# Editing a minibinder against dTTP/UTP pyrophosphatase

The target is dTTP/UTP pyrophosphatase from Leptospira biflexa serovar Patoc.

Target sequence: MFVLKSASPRRKQILFDLGFDLKIDPEHIDESQKELESPLEYLERMVHSKLGTLFEPNNVYLAADTIVVYQNQILHKPIDTNDAFRILKILSGKNHSVFSGAALRHPNGTEYFYEETMIGFQNWNDFEINEYIKRSKPFDKAGSYGIQDKEGPVLQWIGSYTNVMGFPLRSFLSRHELWIGSWEERIMRRD

Starting binder: MTLIGYFKLMVAIALNPDLTKEEALAQQEEVIKKFMRKVPKTPASERMLKVMKLFYNDVKNTPN

This is the structural model for those sequences.
Amino acid sequence: MFVLKSASPRRKQILFDLGFDLKIDPEHIDESQKELESPLEYLERMVHSKLGTLFEPNNVYLAADTIVVYQNQILHKPIDTNDAFRILKILSGKNHSVFSGAALRHPNGTEYFYEETMIGFQNWNDFEINEYIKRSKPFDKAGSYGIQDKEGPVLQWIGSYTNVMGFPLRSFLSRHELWIGSWEERIMRRD
Amino acid sequence: MTLIGYFKLMVAIALNPDLTKEEALAQQEEVIKKFMRKVPKTPASERMLKVMKLFYNDVKNTPN
């Protein structure tokens, strides 16, 4: 089985579309940032915490996490509408980074990797920001936005689109040859 | 060729150190065109095509 340690619909959809035979088994963890912890240290720690310690010899385990970083600060999910407005106003007309990290546990070990995508936002006024919040209800998303949102704030990006969706797909696939070999029959659906 | 076989080819092209980015994108485009011509349209093949296009776009938008 391919065990996905995430409840994210977007991560599930990408892996499902690749043909993996998925088991969804998220880990409940403390997602608080520690004092003096950098965004990338936090990302790596979150990914390993979400991966957990379970091991079955016939399973592959994957965990992932995504953070929005502006001026070396993580912009977490908004707690309400006012917080979503605050975050979107901070990012308006600015560039920021999205990092998605993943860890893959397989019989030959555990590998951690991440990608960075640089995002440029449109320069929105208060009315445009408020209309977006009404339209998209972005309360479950880091940075208070989704790159797939219709009429959203993203003007441009450099790097992987799938990374902004929450999965470092290019980095994951570059490790394909290390683990999929003889395991393909055990972790792929029979389509 | 299997559905995953087409995707493995897309990945092998992207990882080929002998190709420029432009050459890799052109070869990936040919793989996608061949898939669209030769692979019967099923829910599984449509999902695979979607991911192949996402991966192509990721390669295209990454500077190197």
């Amino acid at each position: 089985m391919f065990v996905l340690k995430s409840a994210s619909p977007r991560r599930k959809q990408i892996l499902f579309d690749l043909g993996f035979d998925l088991k969804i088994d998220p880990e409940h963890i403390d997602e608080s940032q520690k004092e003096l912890e950098s965004p990338l240290e936090y990302l790596e720690r979150m990914v390993h915490s979400k991966l957990g310690t379970l091991f079955e010899p016939n399973n592959v385990y994957l965990a992932a996490d995504t953070i929005v970083v502006y001026q070396n600060q993580i912009l977490h999910k908004p707690i309400d509408t006012n917080d979503a407005f605050r975050i979107l106003k901070i990012l308006s007309g600015k560039n920021h980074s999205v990092f998605s990290g993943a860890a893959l546990r397989h019989p030959n070990g555990t590998e951690y990797f991440y990608e960075e995508t640089m995002i440029g936002f449109q320069n929105w006024n208060d009315f445009e920001i408020n209309e977006y919040i009404k339209r998209s209800k972005p309360f479950d998303k880091a940075g208070s936005y989704g790159i797939q949102d219709k009429e959203g704030p993203v003007l441009q990006w450099i790097g992987s689109y799938t990374n902004v969706m929450g999965f470092p797909l290019r980095s994951f696939l570059s490790r394909h040859e290390l683990w999929i070999g003889s395991w393909e029959e055990r972790i792929m659906r029979r389509d | 060729m299997t559905l995953i076989g087409y995707f493995k080819l897309m990945v092998a092209i992207a990882l080929n150190p002998d190709l420029t980015k432009e050459e890799a994108l052109a070869q990936q485009e040919e793989v996608i065109k061949k898939f669209m011509r030769k692979v019967p349209k099923t829910p599984a093949s449509e999902r695979m095509l979607k991911v192949m296009k996402l991966f192509y776009n990721d390669v295209k938008n990454t500077p190197n």

All structures and outcomes here are computed predictions, and none has been tested experimentally.

Trial 1. The edits F55->R + P63->A are predicted to destabilize the complex severely. In the starting binder, our first working design, F55 rests against the target's R170 and L173, and P63 against its I158. The variant cannot be placed reliably on the target. A positive charge beside R170 may be to blame, but so may the loss of the proline ring.

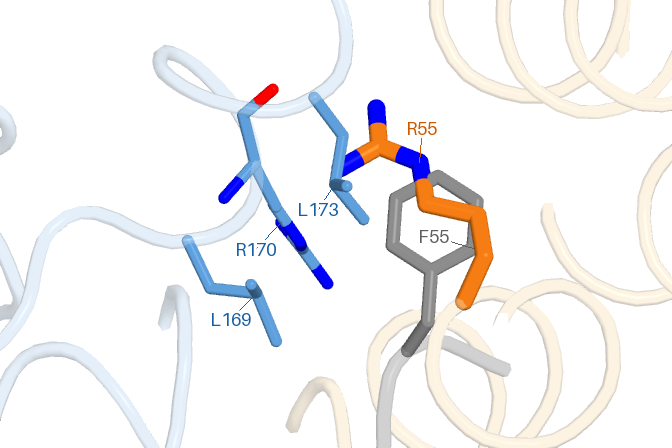
F55->R near target L169, R170 and L173, with the old side chain gray, the new one orange and target residues blue. The close-ups each come from a single predicted structure, whose polar contacts are dashed; only those that persist from model to model count as bonds in the text.

Trial 2. Predicted affinity after F55->N + D58->L turns out far lower. The binder's D58 normally hydrogen-bonds to target T162 and to the backbone of Y161 and T162. Leucine's side chain cannot make those bonds, and asparagine offers little of phenylalanine's nonpolar surface. Either loss could explain why no convincing complex emerges.

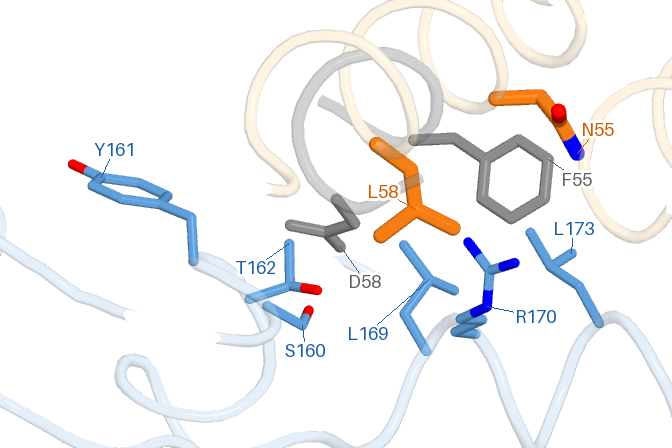
F55->N + D58->L with target S160, Y161, T162, L169, R170 and L173.

Trial 3. Applied to this binder, F7->D is predicted to be highly detrimental to binding. F7, on the first helix, lies against the target's L18 and L173, and with aspartate there the binder's position becomes uncertain. Burying a charge between leucines is probably too costly.

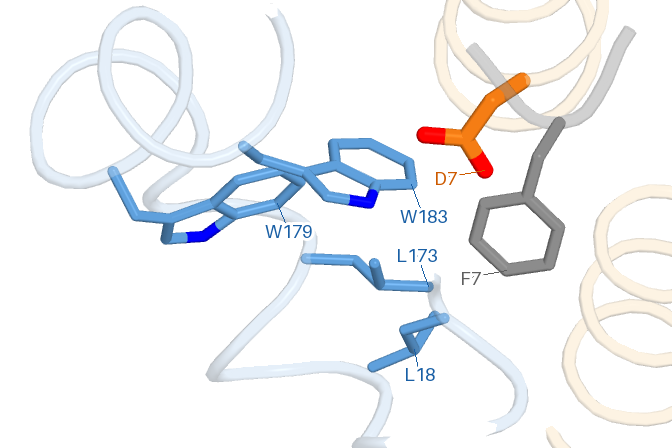
F7->D with target L18, L173, W179 and W183.

Trial 4. If R47->Y + T62->Q is applied, binding is expected to drop sharply. The binder's R47 meets target F16 and D17, while T62, in its closing loop, hydrogen-bonds to target R170. The variant yields no trustworthy structure of the complex, so which edit does the harm is unclear.

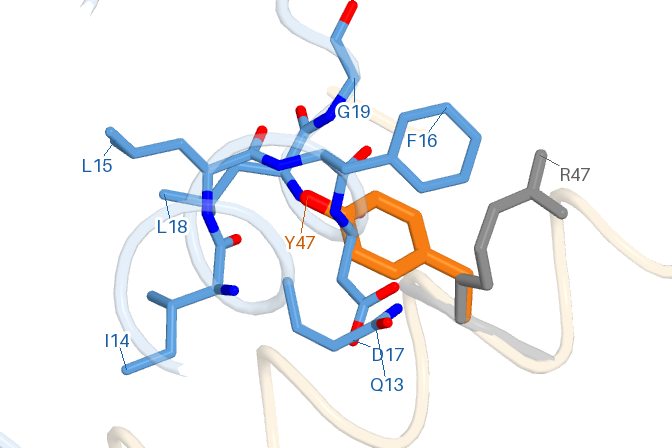
R47->Y, laid onto the earlier design's pose, with target residues Q13 through G19.

Trial 5. With F55->W + P63->F in place, the binder is predicted to fall far short of the working design. W55 still touches target R170 and L173, while F63 leaves target I158 for Q156 and W157. The binder shifts, and despite some new contacts, its F7 loses target L18 and its K8 loses a salt bridge to target E184. The larger rings may not fit the original arrangement.

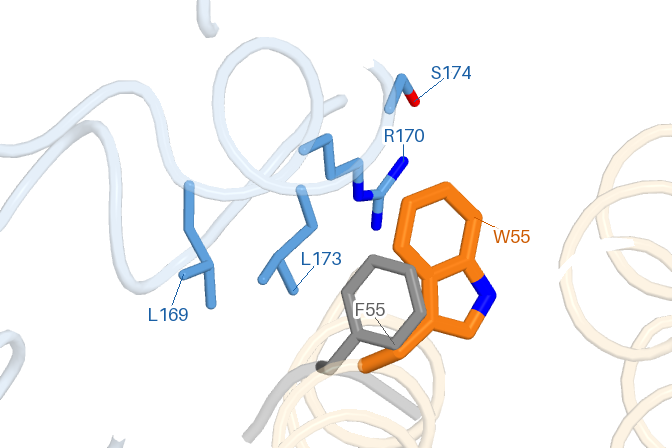
F55->W with target L169, R170, L173 and S174.

Trial 6. The computed outcome of I4->V + F55->S is a much less stable complex. Both edits shrink side chains that touch the target, I4 at M188 and F55 at R170 and L173, and no dependable binding mode remains. Serine is the more drastic change chemically, but neither edit is tried alone.

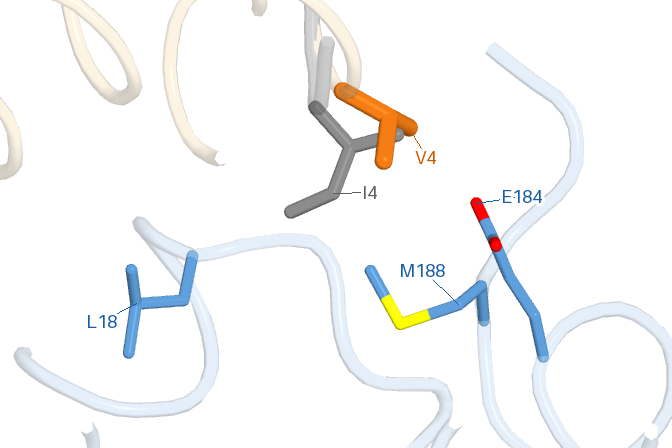
I4->V, laid onto the earlier design's pose, with target L18, E184 and M188.

Trial 7. Following L15->K, modelled affinity comes out much lower. The binder's L15 sits against target S174, which lysine only grazes. The binder also moves, pulling I4 off target M188 and F7 off target L18. Contact at S174 may therefore help seat the whole first helix.

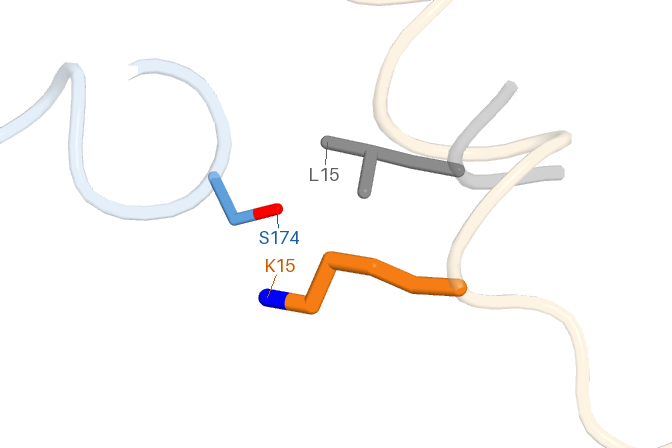
L15->K with target S174.

Trial 8. The pair K8->L + L54->W is predicted to be very harmful to binding. It removes K8's salt bridge with target E184 and puts a bulky ring where L54 meets target T162. Crowding is plausible, but the modelled complex is too uncertain to confirm it.

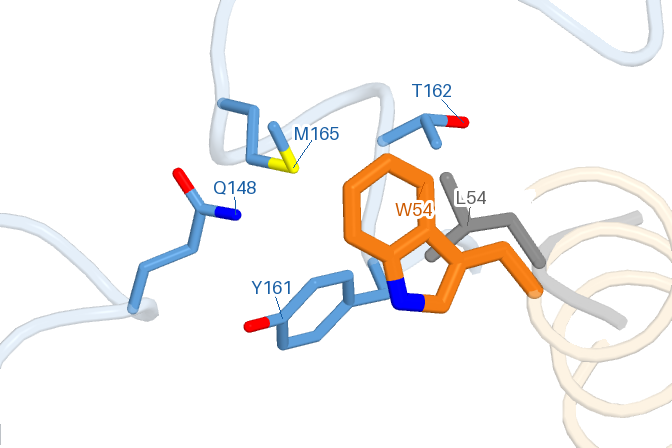
L54->W with target Q148, Y161, T162 and M165.

Trial 9. If F55->Y + N61->H is applied, predicted binding goes up. Y55 keeps an aromatic ring against target R170 and L173. H61 preserves the backbone hydrogen bond to target G159 and adds contact with W157. That added packing could explain the gain, though tyrosine may also contribute. Both edits enter the working design.

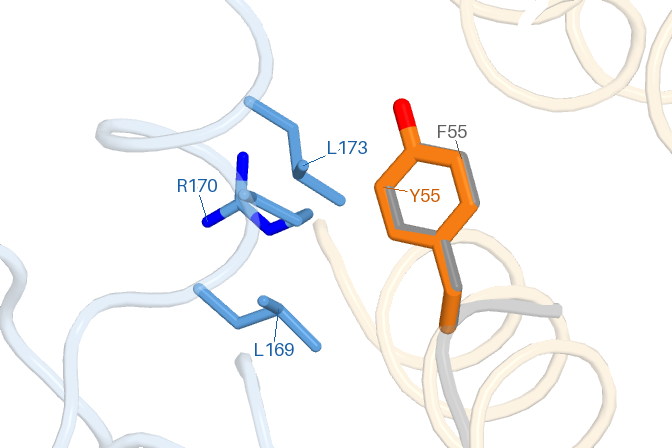
F55->Y with target L169, R170 and L173.

Trial 10. With K8->L in place, the binder is predicted to roughly match the working design. Leucine gives up the salt bridge to target E184, keeps contact with I180 and picks up H176, apparently an even trade. The edit is not kept here, but it points to L54->W as the likelier problem in trial 8.

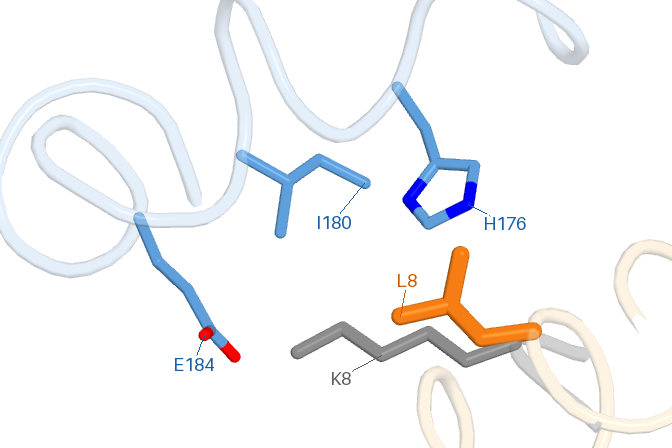
K8->L with target H176, I180 and E184.

Trial 11. H61->W greatly destabilizes the modelled complex. Tryptophan makes only glancing contact with target W157, and the backbone bond to G159 disappears. As the binder shifts, its R47 also leaves target F16 and D17. The larger ring seems unable to fit where histidine does.

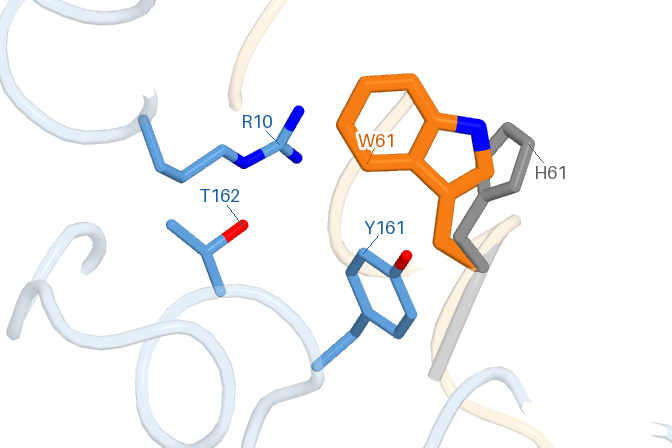
H61->W, with the old binder laid onto the new pose, and target R10, Y161 and T162.

Trial 12. Computed affinity following R47->K + H61->N is far lower. K47 touches target D17 but no longer F16, and N61 keeps its backbone bond but loses target W157. The binder's K50 also loses its salt bridge to target D17. Both ends of the third helix give up contacts, so both edits may matter.

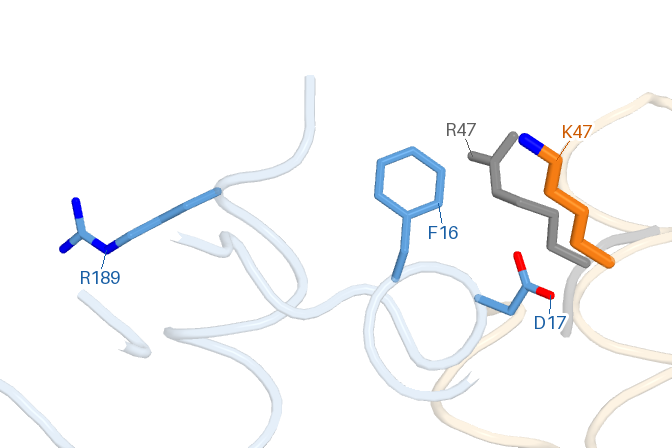
R47->K with target F16, D17 and R189.

Trial 13. Applied together, Y55->N + D58->E are predicted to be strongly detrimental to binding. N55 scarcely reaches target L173. E58 hydrogen-bonds to target S160 and T162 but lacks aspartate's bonds to the backbone, and the binder settles differently. Keeping the negative charge is not enough, at least when the ring at 55 is also gone.

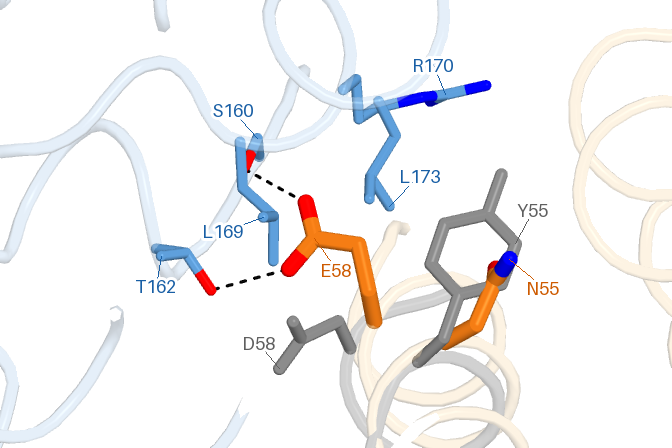
Y55->N + D58->E, with the old binder laid onto the new pose, and target S160, T162, L169, R170 and L173.

Trial 14. If the binder takes L15->Y + P63->M, binding is expected to fall steeply. Y15 stays against target S174 and adds a hydrogen bond to the backbone of R170, while M63 still meets target I158. However, the binder's T62 loses its hydrogen bond to R170. Proline's rigidity may hold that loop in position, though the tyrosine cannot be ruled out as the cause.

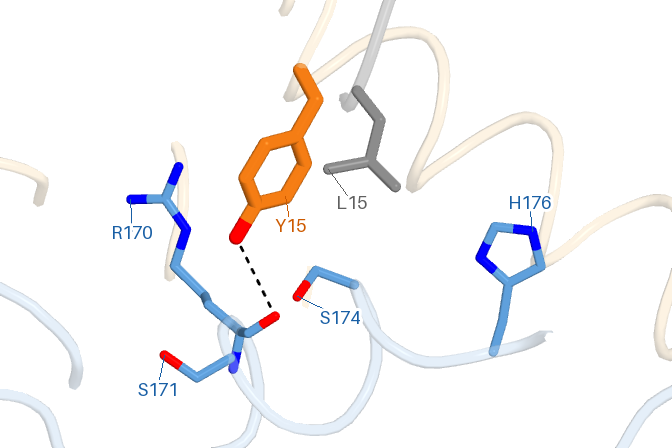
L15->Y with target R170, S171, S174 and H176.

Trial 15. Carrying L15->R, the binder is predicted to bind about as well as the working design. Arginine maintains the contact with target S174 that lysine nearly loses in trial 7, suggesting that packing matters more here than charge. The working design keeps L15.

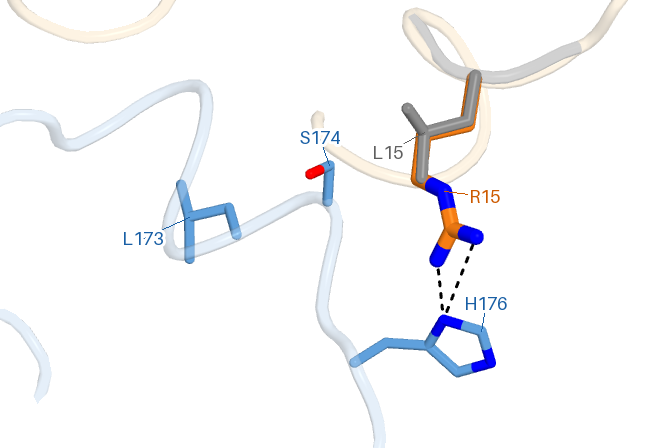
L15->R with target L173, S174 and H176.

Trial 16. The predicted outcome of I4->M + K8->L is a more stable complex. M4 contacts target L18 where isoleucine touches M188, and L8 lies against target H176. Since K8->L alone is about neutral, the gain probably comes from the longer, flexible methionine, perhaps with help from L8. Both edits are carried forward.

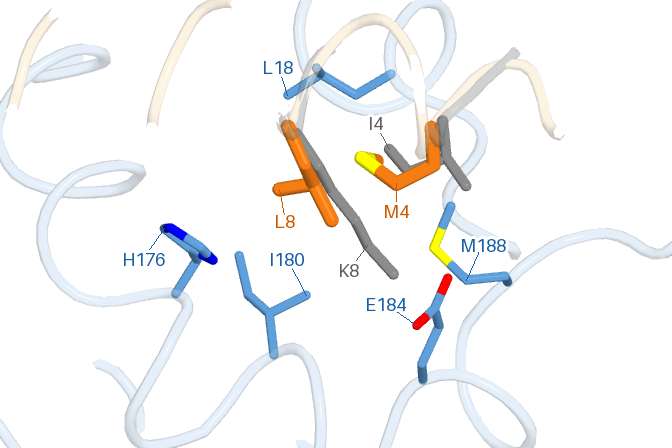
I4->M + K8->L with target L18, H176, I180, E184 and M188.

Trial 17. Predicted affinity after F7->L turns out higher. L7 keeps contact with target L173 but gives up L18, so its contacts alone do not explain the gain. With the binder's M4 now covering L18, a smaller nonpolar side chain may fit more comfortably. The edit is kept.

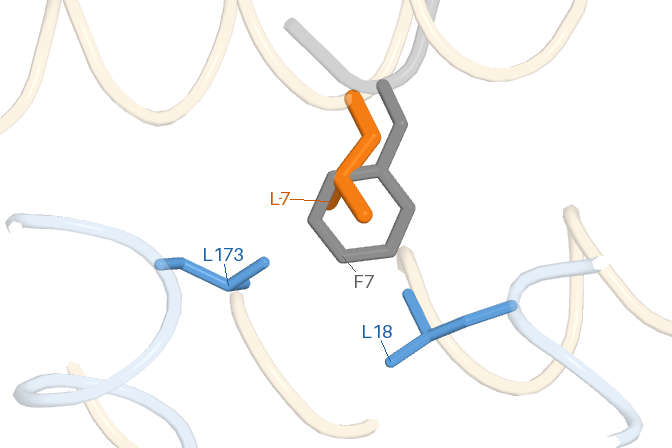
F7->L with target L18 and L173.

The best design overall comes from trial 17. It carries I4->M + F7->L + K8->L + F55->Y + N61->H, has a confidently modelled interface and is predicted to bind far better than the start.

Final binder: MTLMGYLLLMVAIALNPDLTKEEALAQQEEVIKKFMRKVPKTPASERMLKVMKLYYNDVKHTPN

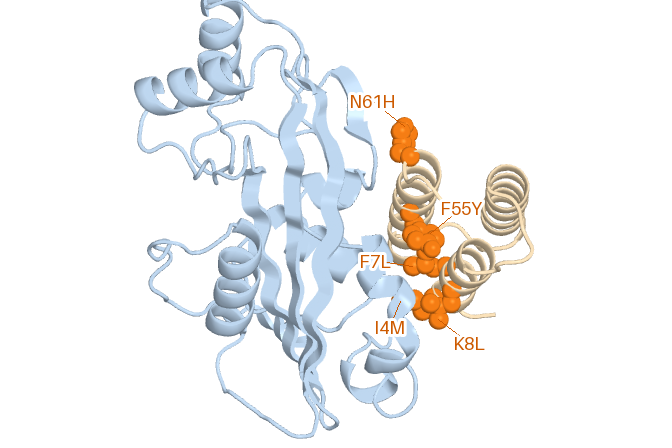
The final complex, with the target pale blue, the binder pale orange and side chains that differ from the start as orange spheres.

For this target, the predictions favor a nonpolar face on the binder's first helix: methionine at 4 against target L18, W179 and I180, and leucine at 7 alongside V11 against target L173. Position 8 accepts leucine or lysine. Position 15 appears to need contact with target S174, which leucine or arginine supplies.

On the third helix, they favor tyrosine or phenylalanine at 55 against target R170 and L173, aspartate at 58 bonding to the target backbone at Y161 and T162, and histidine at 61 beside target W157. The best design also retains R47 and K50 at target D17, T62 at target R170 and P63 at target I158, though none of these is edited alone.

The clearest things to avoid are aspartate at 7, lysine at 15 and tryptophan at 61. On the less direct evidence of paired edits, the predictions also disfavor small polar or charged residues at 55, tryptophan at 54 or 55, and replacing D58 or P63.